The target is a Rieske (2Fe-2S) protein from Flavobacteriaceae, possibly a single domain of it: MNFRFQLNLNLPEYNDLQFPGNSYATYNHGVRGVVIYNINNQQYAAFELSDPNHPPSSCSGMTVNGVIASCGCDDNEYNVITGELVDGEGEYTMQPYRVQRSGDLLEVFN

The starting design is a 72-residue minibinder: DSEAVLARIREVFKVIAEKMERLRKEIKEGDSEEARRRLSLKIANAKGLYAVAKENGADAELLEDFEKAIND

Predicted starting complex, target first:
């Protein structure tokens, strides 16, 4: 299962990813979406938005508010900096994706 | 720059620390294997955030707050 997509950080929708501490969520990629977090303009975190501790369903695509991803099915919450569960139940962390920045292009892939 | 990422780390830490304190109280009042397991996961999460905070220039006050929560 291969995916790869690019974000041009000069476009208004993605420009926040030029600034450390900001996240961006897209629901056009991955299983239920991808959240991307800018750590320091060199390192980025990216995670799958399908709740890893809930069977796939219409509500298991997580929504992001700030640095917290929340499952619509239950009380599961994850921090988008490390992908680890901050509330709720489960043994799995969010599925990570790799991120590579080249100039103003950000590439996300598995 | 690093101030913005540290503000976000503080936001997450606050959530984790509140939940850790609740779990520690629960364990004192009626120790359970489930509560200890949940606390262990919160400690691991806090340790991961601590590493990111330290790598991004967190001040001594923030690092001490992490250490207190982890080592209580």
């Amino acid at each position: 299962m291969n995916f790869r997509f690019q974000l041009n950080l000069n476009l208004p929708e993605y420009n926040d990813l030029q600034f450390p501490g900001n996240s961006y969520a897209t629901y056009n990629h991955g299983v239920r979406g991808v959240v991307i977090y800018n750590i320091n303009n060199q390192q980025y975190a990216a995670f799958e938005l399908s709740d890893p501790n809930h069977p796939p369903s219409s509500c298991s695509g997580m929504t992001v508010n700030g640095v917290i991803a929340s499952c619509g099915c239950d009380d599961n919450e994850y921090n988008v900096i490390t992908g680890e569960l901050v509330d709720g139940e489960g043994e799995y962390t969010m599925q990570p994706y790799r991120v590579q920045r080249s100039g103003d292009l950000l590439e996300v892939f598995n | 720059d690093s101030e913005a990422v540290l503000a976000r780390i503080r936001e997450v830490f606050k959530v984790i620390a509140e939940k850790m304190e609740r779990l520690r109280k629960e364990i004192k009042e009626g120790d359970s294997e489930e509560a200890r397991r949940r606390l262990s996961l919160k400690i691991a999460n806090a340790k991961g955030l601590y590493a990111v905070a330290k790598e991004n220039g967190a001040d001594a006050e923030l690092l001490e707050d992490f250490e207190k929560a982890i080592n209580d």

The site combines strand and loop residues of the target. Gly21, Asn22, Tyr37 and Asn79 lie in strands, while loops supply the hydrophobic Ile39, Val67, Ile81 and Val86 and the acidic Glu84, Asp87 and Glu89. The binder meets this surface with its first two helices. Every structure and binding verdict here is computed, not measured.

The first round puts leucine in place of the binder's Ala4 and histidine in place of its Arg37, and the predicted effect is negative. Ala4, on helix 1, only grazes the target's Pro20 and Gly21, and leucine settles against Gly21. On helix 2, histidine gives up the arginine's faint contact with target Gly90. Binder Val52 also reaches target Ile81. These small changes do not explain the decline, and the starting design stays.

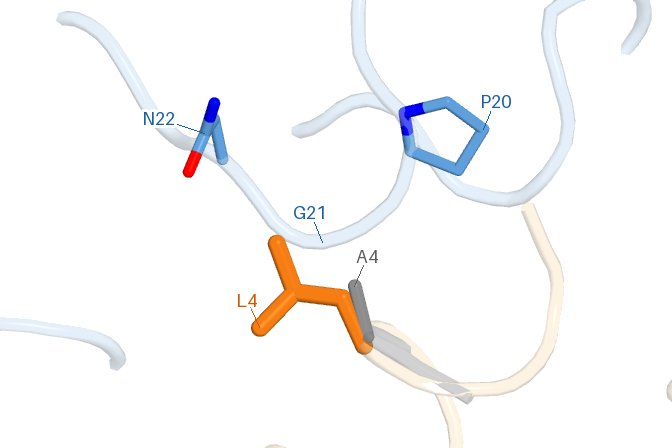
Leucine in place of Ala4 near target Pro20, Gly21 and Asn22, with the old side chain gray, the new one orange and target residues blue. Only one of the repeated predictions is pictured each time, with dashes for its possible hydrogen bonds; the text goes by what most predictions agree on, which may be fewer bonds.

Round two tries phenylalanine in place of Lys19 and leucine in place of Ile43. The pair is predicted to be very harmful, and the binder can no longer be placed reliably. Lys19, on helix 1, lies against the target's Val86 and forms a salt bridge with Asp87, whereas Ile43 has no lasting contact. Losing the charge pair is the likelier cause, though the swaps are not tested apart.

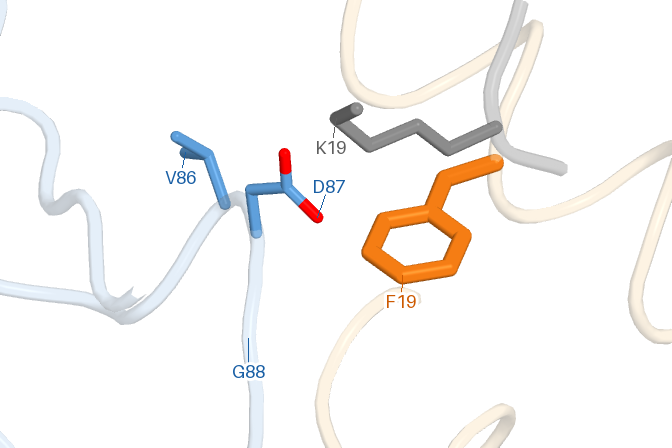
Phenylalanine in place of Lys19, beside target Val86 and Asp87.

With serine in place of both Glu11 and Val12 on helix 1, the design underperforms badly in silico. No trustworthy binding mode emerges. Glu11 only brushes the target's Val67, but Val12 rests on Asn79, so I suspect a small polar side chain leaves too little to fill that space. Both swaps are dropped.

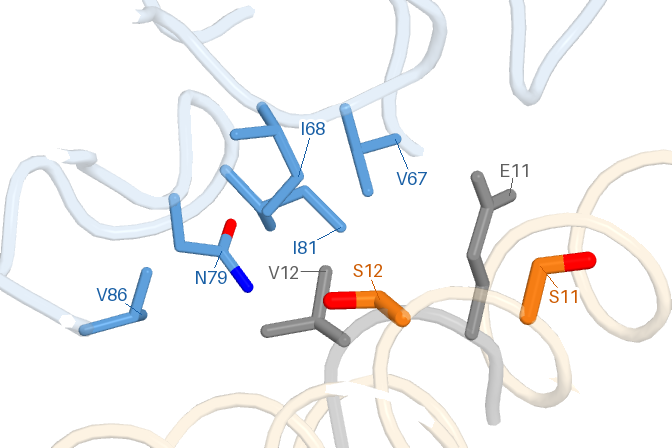
Serine in place of Glu11 and Val12, with target Val67, Asn79 and Ile81.

Round four puts asparagine in place of Arg8 on helix 1, and it scores far above the starting design. Arginine hydrogen-bonds to the backbone of the target's Gly21 and leans on Gly21 and Val67. Asparagine keeps the backbone bond and the Val67 contact, and adds a hydrogen bond to Tyr37. A short amide can both donate and accept, and probably links these partners with less flexibility to lose. This becomes the best design so far.

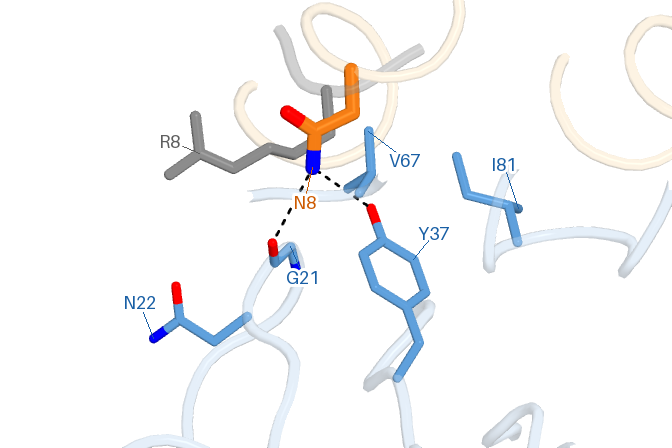
Asparagine in place of Arg8, among target Gly21, Tyr37 and Val67.

Next comes leucine in place of Val12, which is predicted to be harmless but no real help. Valine touches the target's Asn79, and the longer leucine also reaches Val67, Ile68 and Ile81. There is evidently room for it, but the wider hydrophobic contact brings no clear gain, so valine stays.

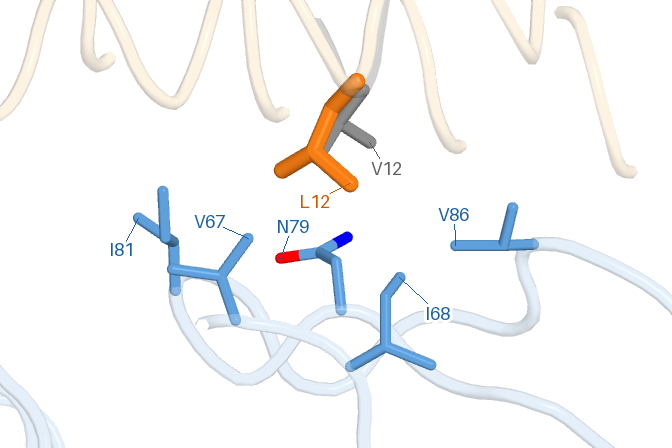
Leucine in place of Val12, with target Val67, Ile68, Asn79 and Ile81.

Round six moves to helix 2, with lysine in place of Gly48 and leucine in place of Asn56. The predicted effect is about neutral. Where glycine scarcely meets the target's Thr82, lysine lies along Glu84 and forms a salt bridge with it. Leucine trades a hydrogen bond to target Asn40 for contact with Ile39. A gain and a loss may cancel, or neither may matter much, and neither swap is kept.

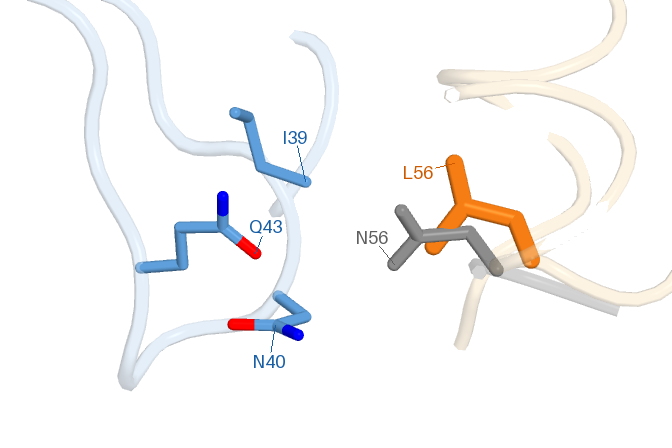
Leucine in place of Asn56, near target Ile39 and Asn40.

Lysine in place of the binder's Arg22, together with glutamine in place of Asn45, outperforms the best design so far in silico. Position 22, on helix 1, has no persistent contact either way. On helix 2, glutamine does just what asparagine does, lying against the target's Glu84 and hydrogen-bonding to the Leu85 backbone. Glutamine generally suits a helix better, but the contacts do not explain the gain. Both swaps carry forward.

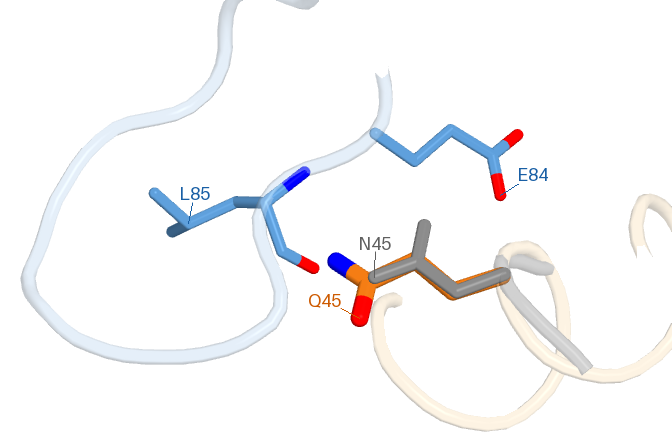
Glutamine in place of Asn45, beside target Glu84 and Leu85.

In round eight, tryptophan in place of Gln45 and methionine in place of Asn56 score far below the best design so far. The indole spreads over the target's Glu84, Leu85 and Val86, but the bond to the Leu85 backbone goes. Methionine loses the bond to target Asn40 and finds nothing steady instead, and binder Leu49 slips off target Thr82. Since round six loses the Asn40 bond without net harm, position 45 is the stronger suspect.

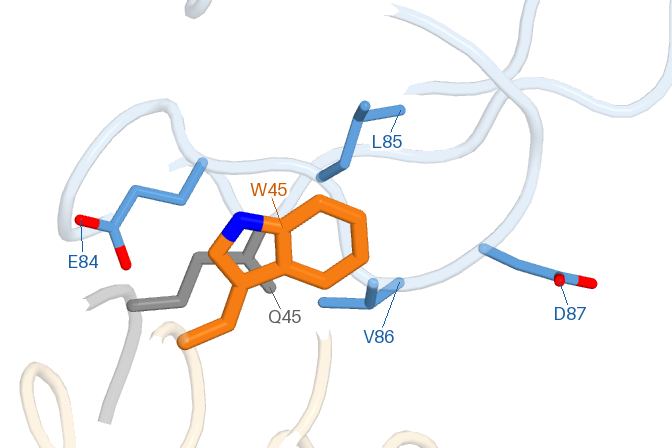
Tryptophan in place of Gln45, against target Glu84, Leu85 and Val86.

Round nine tests asparagine in place of Gly48 on its own, and it is predicted to be helpful. Glycine only skims the target's Thr82 and Glu84, while asparagine rests on Glu84 and hydrogen-bonds to it. Binder Lys42 also gains a bond to the target's Leu85 backbone, although Leu49 loses touch with Thr82. Giving the carboxylate a nearby donor plausibly steadies helix 2 on this loop. Asn48 joins the best design so far.

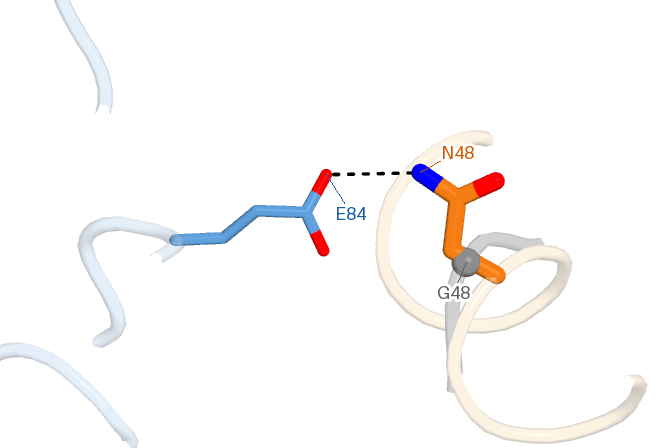
Asparagine in place of Gly48, next to target Glu84.

With tyrosine in place of Lys19, the predicted effect is negative. Tyrosine still touches the target's Asp87 and hydrogen-bonds to it, but cannot form lysine's salt bridge. With no second swap to confuse matters, this suggests that a neutral donor is a poor substitute for the positive charge. Lysine stays.

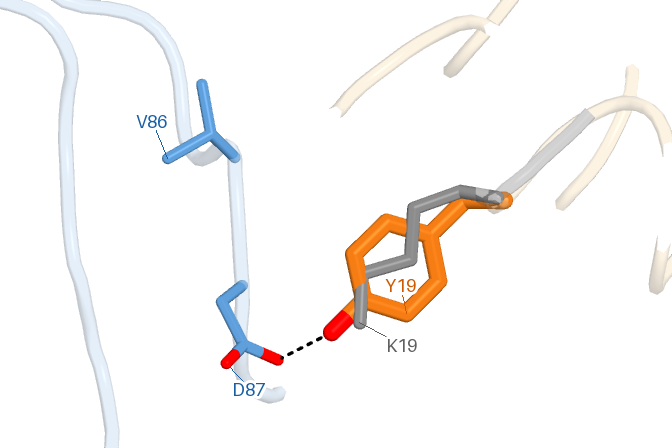
Tyrosine in place of Lys19, with target Val86 and Asp87.

Glycine in place of Asp72, at the binder's C-terminus, scores about level with the best design so far. Neither residue makes a lasting contact with the target, which fits the lack of effect. The swap is not kept.

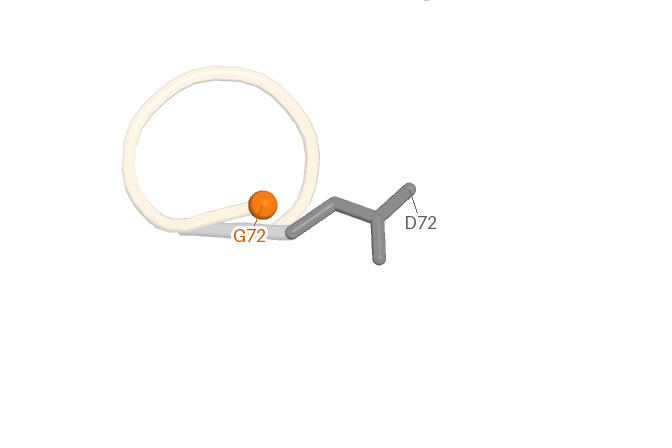
Glycine in place of Asp72, with no target residue close enough to draw.

Round twelve combines lysine in place of Ala4 with leucine in place of Val12, and the pair is predicted to be helpful. Lysine turns alanine's glancing contact into a firmer one with the target's Gly21 and hydrogen-bonds to Asn22. Leucine extends from target Asn79 to Val67 and Ile81. Elsewhere, binder Lys19 meets Val86, Gln45 bonds to Asn79 and Leu49 regains Thr82, as though both helices seat more fully. Leucine alone is neutral in round five, but the design has changed since, so lysine cannot take sole credit. Both carry forward.

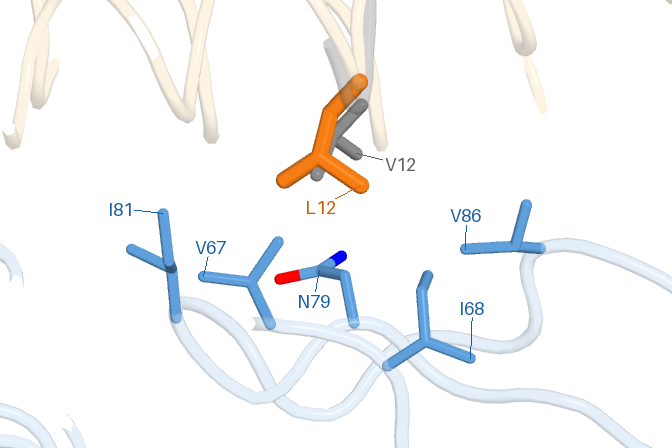
Leucine in place of Val12, among target Val67, Asn79 and Ile81.

Tyrosine in place of Lys4 and phenylalanine in place of Leu49 are predicted to be very harmful. The complex no longer takes a dependable shape, so there are no new contacts to read. The swaps remove the lysine that bonds to the target's Asn22 and the helix 2 leucine that sits on Ile81 and Thr82. Either ring might be too bulky, and both are discarded.

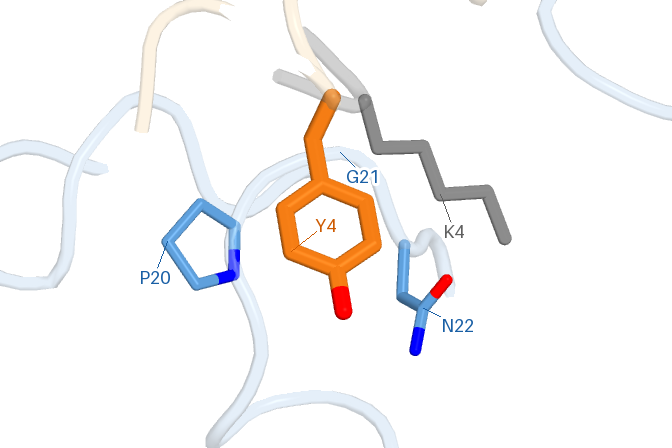
Tyrosine in place of Lys4, near target Pro20, Gly21 and Asn22.

Round fourteen has arginine in place of Lys4 and asparagine in place of Val5, and it underperforms in silico. Arginine keeps contact with the target's Gly21 but misses the bond to Asn22. Asparagine leaves valine's hydrophobic partners, target Pro20 and Ile39, to touch and hydrogen-bond with Tyr37. Binder Gln45 also loses Asn79, and Leu49 loses Ile81. The new bond apparently does not repay these losses, so the pair is set aside.

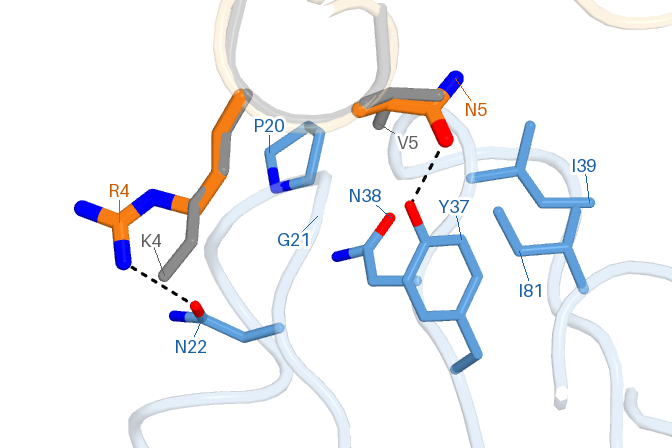
Arginine in place of Lys4 and asparagine in place of Val5, with target Pro20, Asn22, Tyr37 and Ile39.

Leucine in place of Val5 has essentially no predicted effect. It keeps the target's Ile39 and exchanges Pro20 for Tyr37. This spot seems to accept either aliphatic side chain, and valine remains.

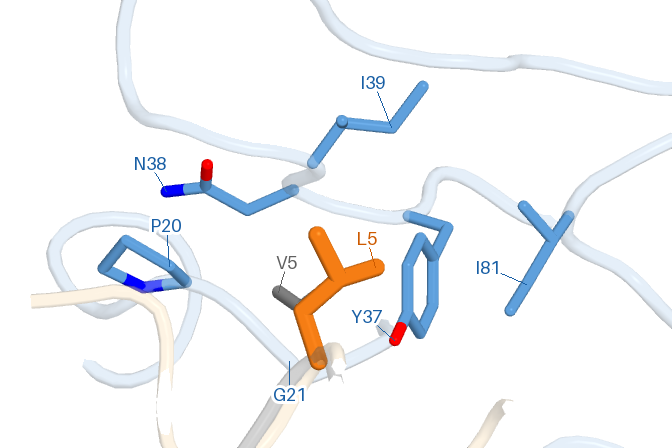
Leucine in place of Val5, with target Pro20, Tyr37 and Ile39.

With alanine in place of Lys4 and serine in place of Leu12, the design scores far below the best design so far. Its position on the target becomes uncertain. The swaps take away the donor for the target's Asn22 and the side chain covering Val67, Asn79 and Ile81. Earlier designs tolerate Ala4, and round three also collapses with Ser12, so the serine is the likelier cause, although it is never tested alone.

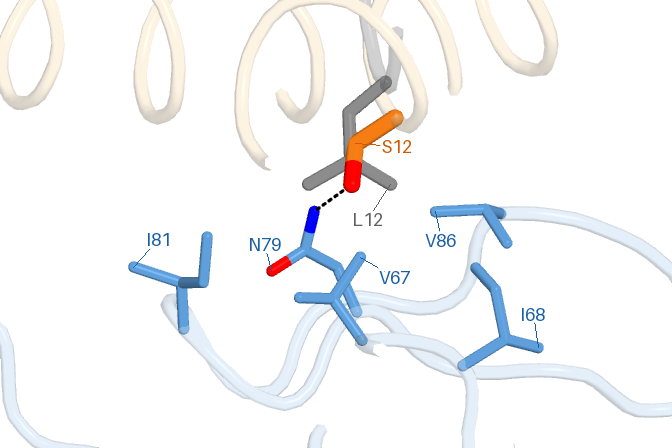
Serine in place of Leu12, with target Val67, Asn79 and Ile81.

Round seventeen puts leucine in place of Asn8 and arginine in place of Lys19, and the predicted effect is strongly negative. Leucine still touches the target's Val67 but cannot bond to Gly21 or Tyr37. Arginine keeps the Asp87 salt bridge while losing lysine's close fit against Val86 and Asp87. Binder Gln45 lets go of Asn79, and Leu49 of Ile81. Given round four, the lost bonds at position 8 probably matter most, but arginine may contribute.

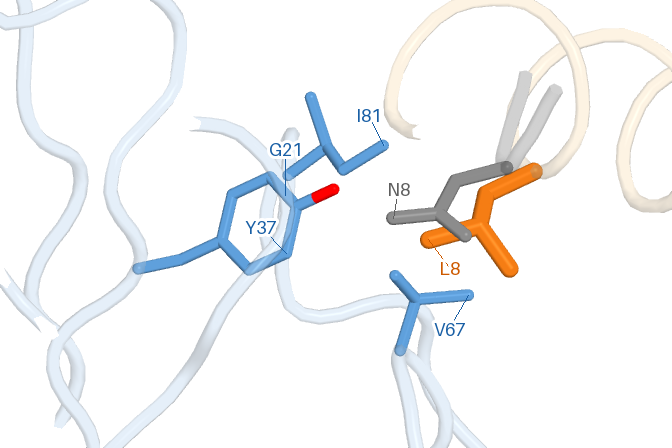
Leucine in place of Asn8, among target Gly21, Tyr37 and Val67.

The best design overall comes from round twelve and carries Lys4, Asn8, Leu12, Lys22, Gln45 and Asn48. It far outperforms the start in silico, with a confidently predicted interface: DSEKVLANIRELFKVIAEKMEKLRKEIKEGDSEEARRRLSLKIAQAKNLYAVAKENGADAELLEDFEKAIND

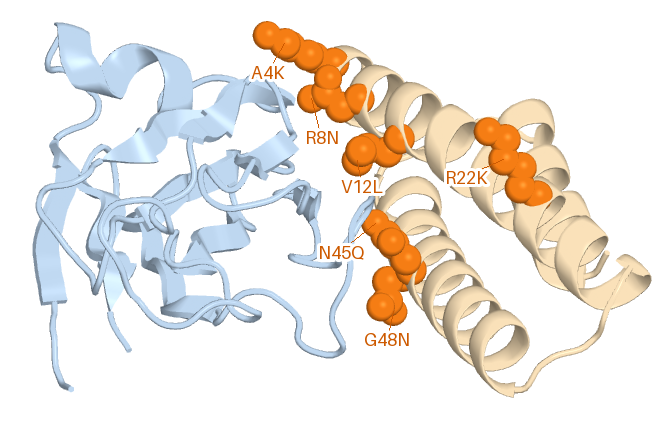
The final complex, with the target pale blue, the binder pale orange and side chains that differ from the start as orange spheres.

On helix 1, the predictions favor a short amide at binder position 8, bridging the target's Gly21 backbone and Tyr37, which is the clearest single gain. They also favor lysine at 19 to pair with Asp87 and, less certainly, lysine at 4 to reach Asn22. Valine or leucine suits position 5, against target Ile39, and position 12, where leucine covers Val67, Asn79 and Ile81.

On helix 2, they favor polar side chains along the target's acidic loop: glutamine at 45 for Asn79 and the Leu85 backbone, and asparagine at 48 for Glu84. The best design also has binder Lys42 bonding to the Leu85 and Val86 backbone, Arg38 pairing with Glu89, Leu49 and Val52 covering Ile81, and Asn56 bonding to Asn40, though none of these is varied alone.

The predictions argue against an aromatic ring at binder position 19. From paired swaps only, they also caution against serine at 12, leucine at 8 and large rings at 4, 45 or 49. This target appears to want well-placed polar groups around a modest aliphatic patch, and extra bulk is a poor trade for them.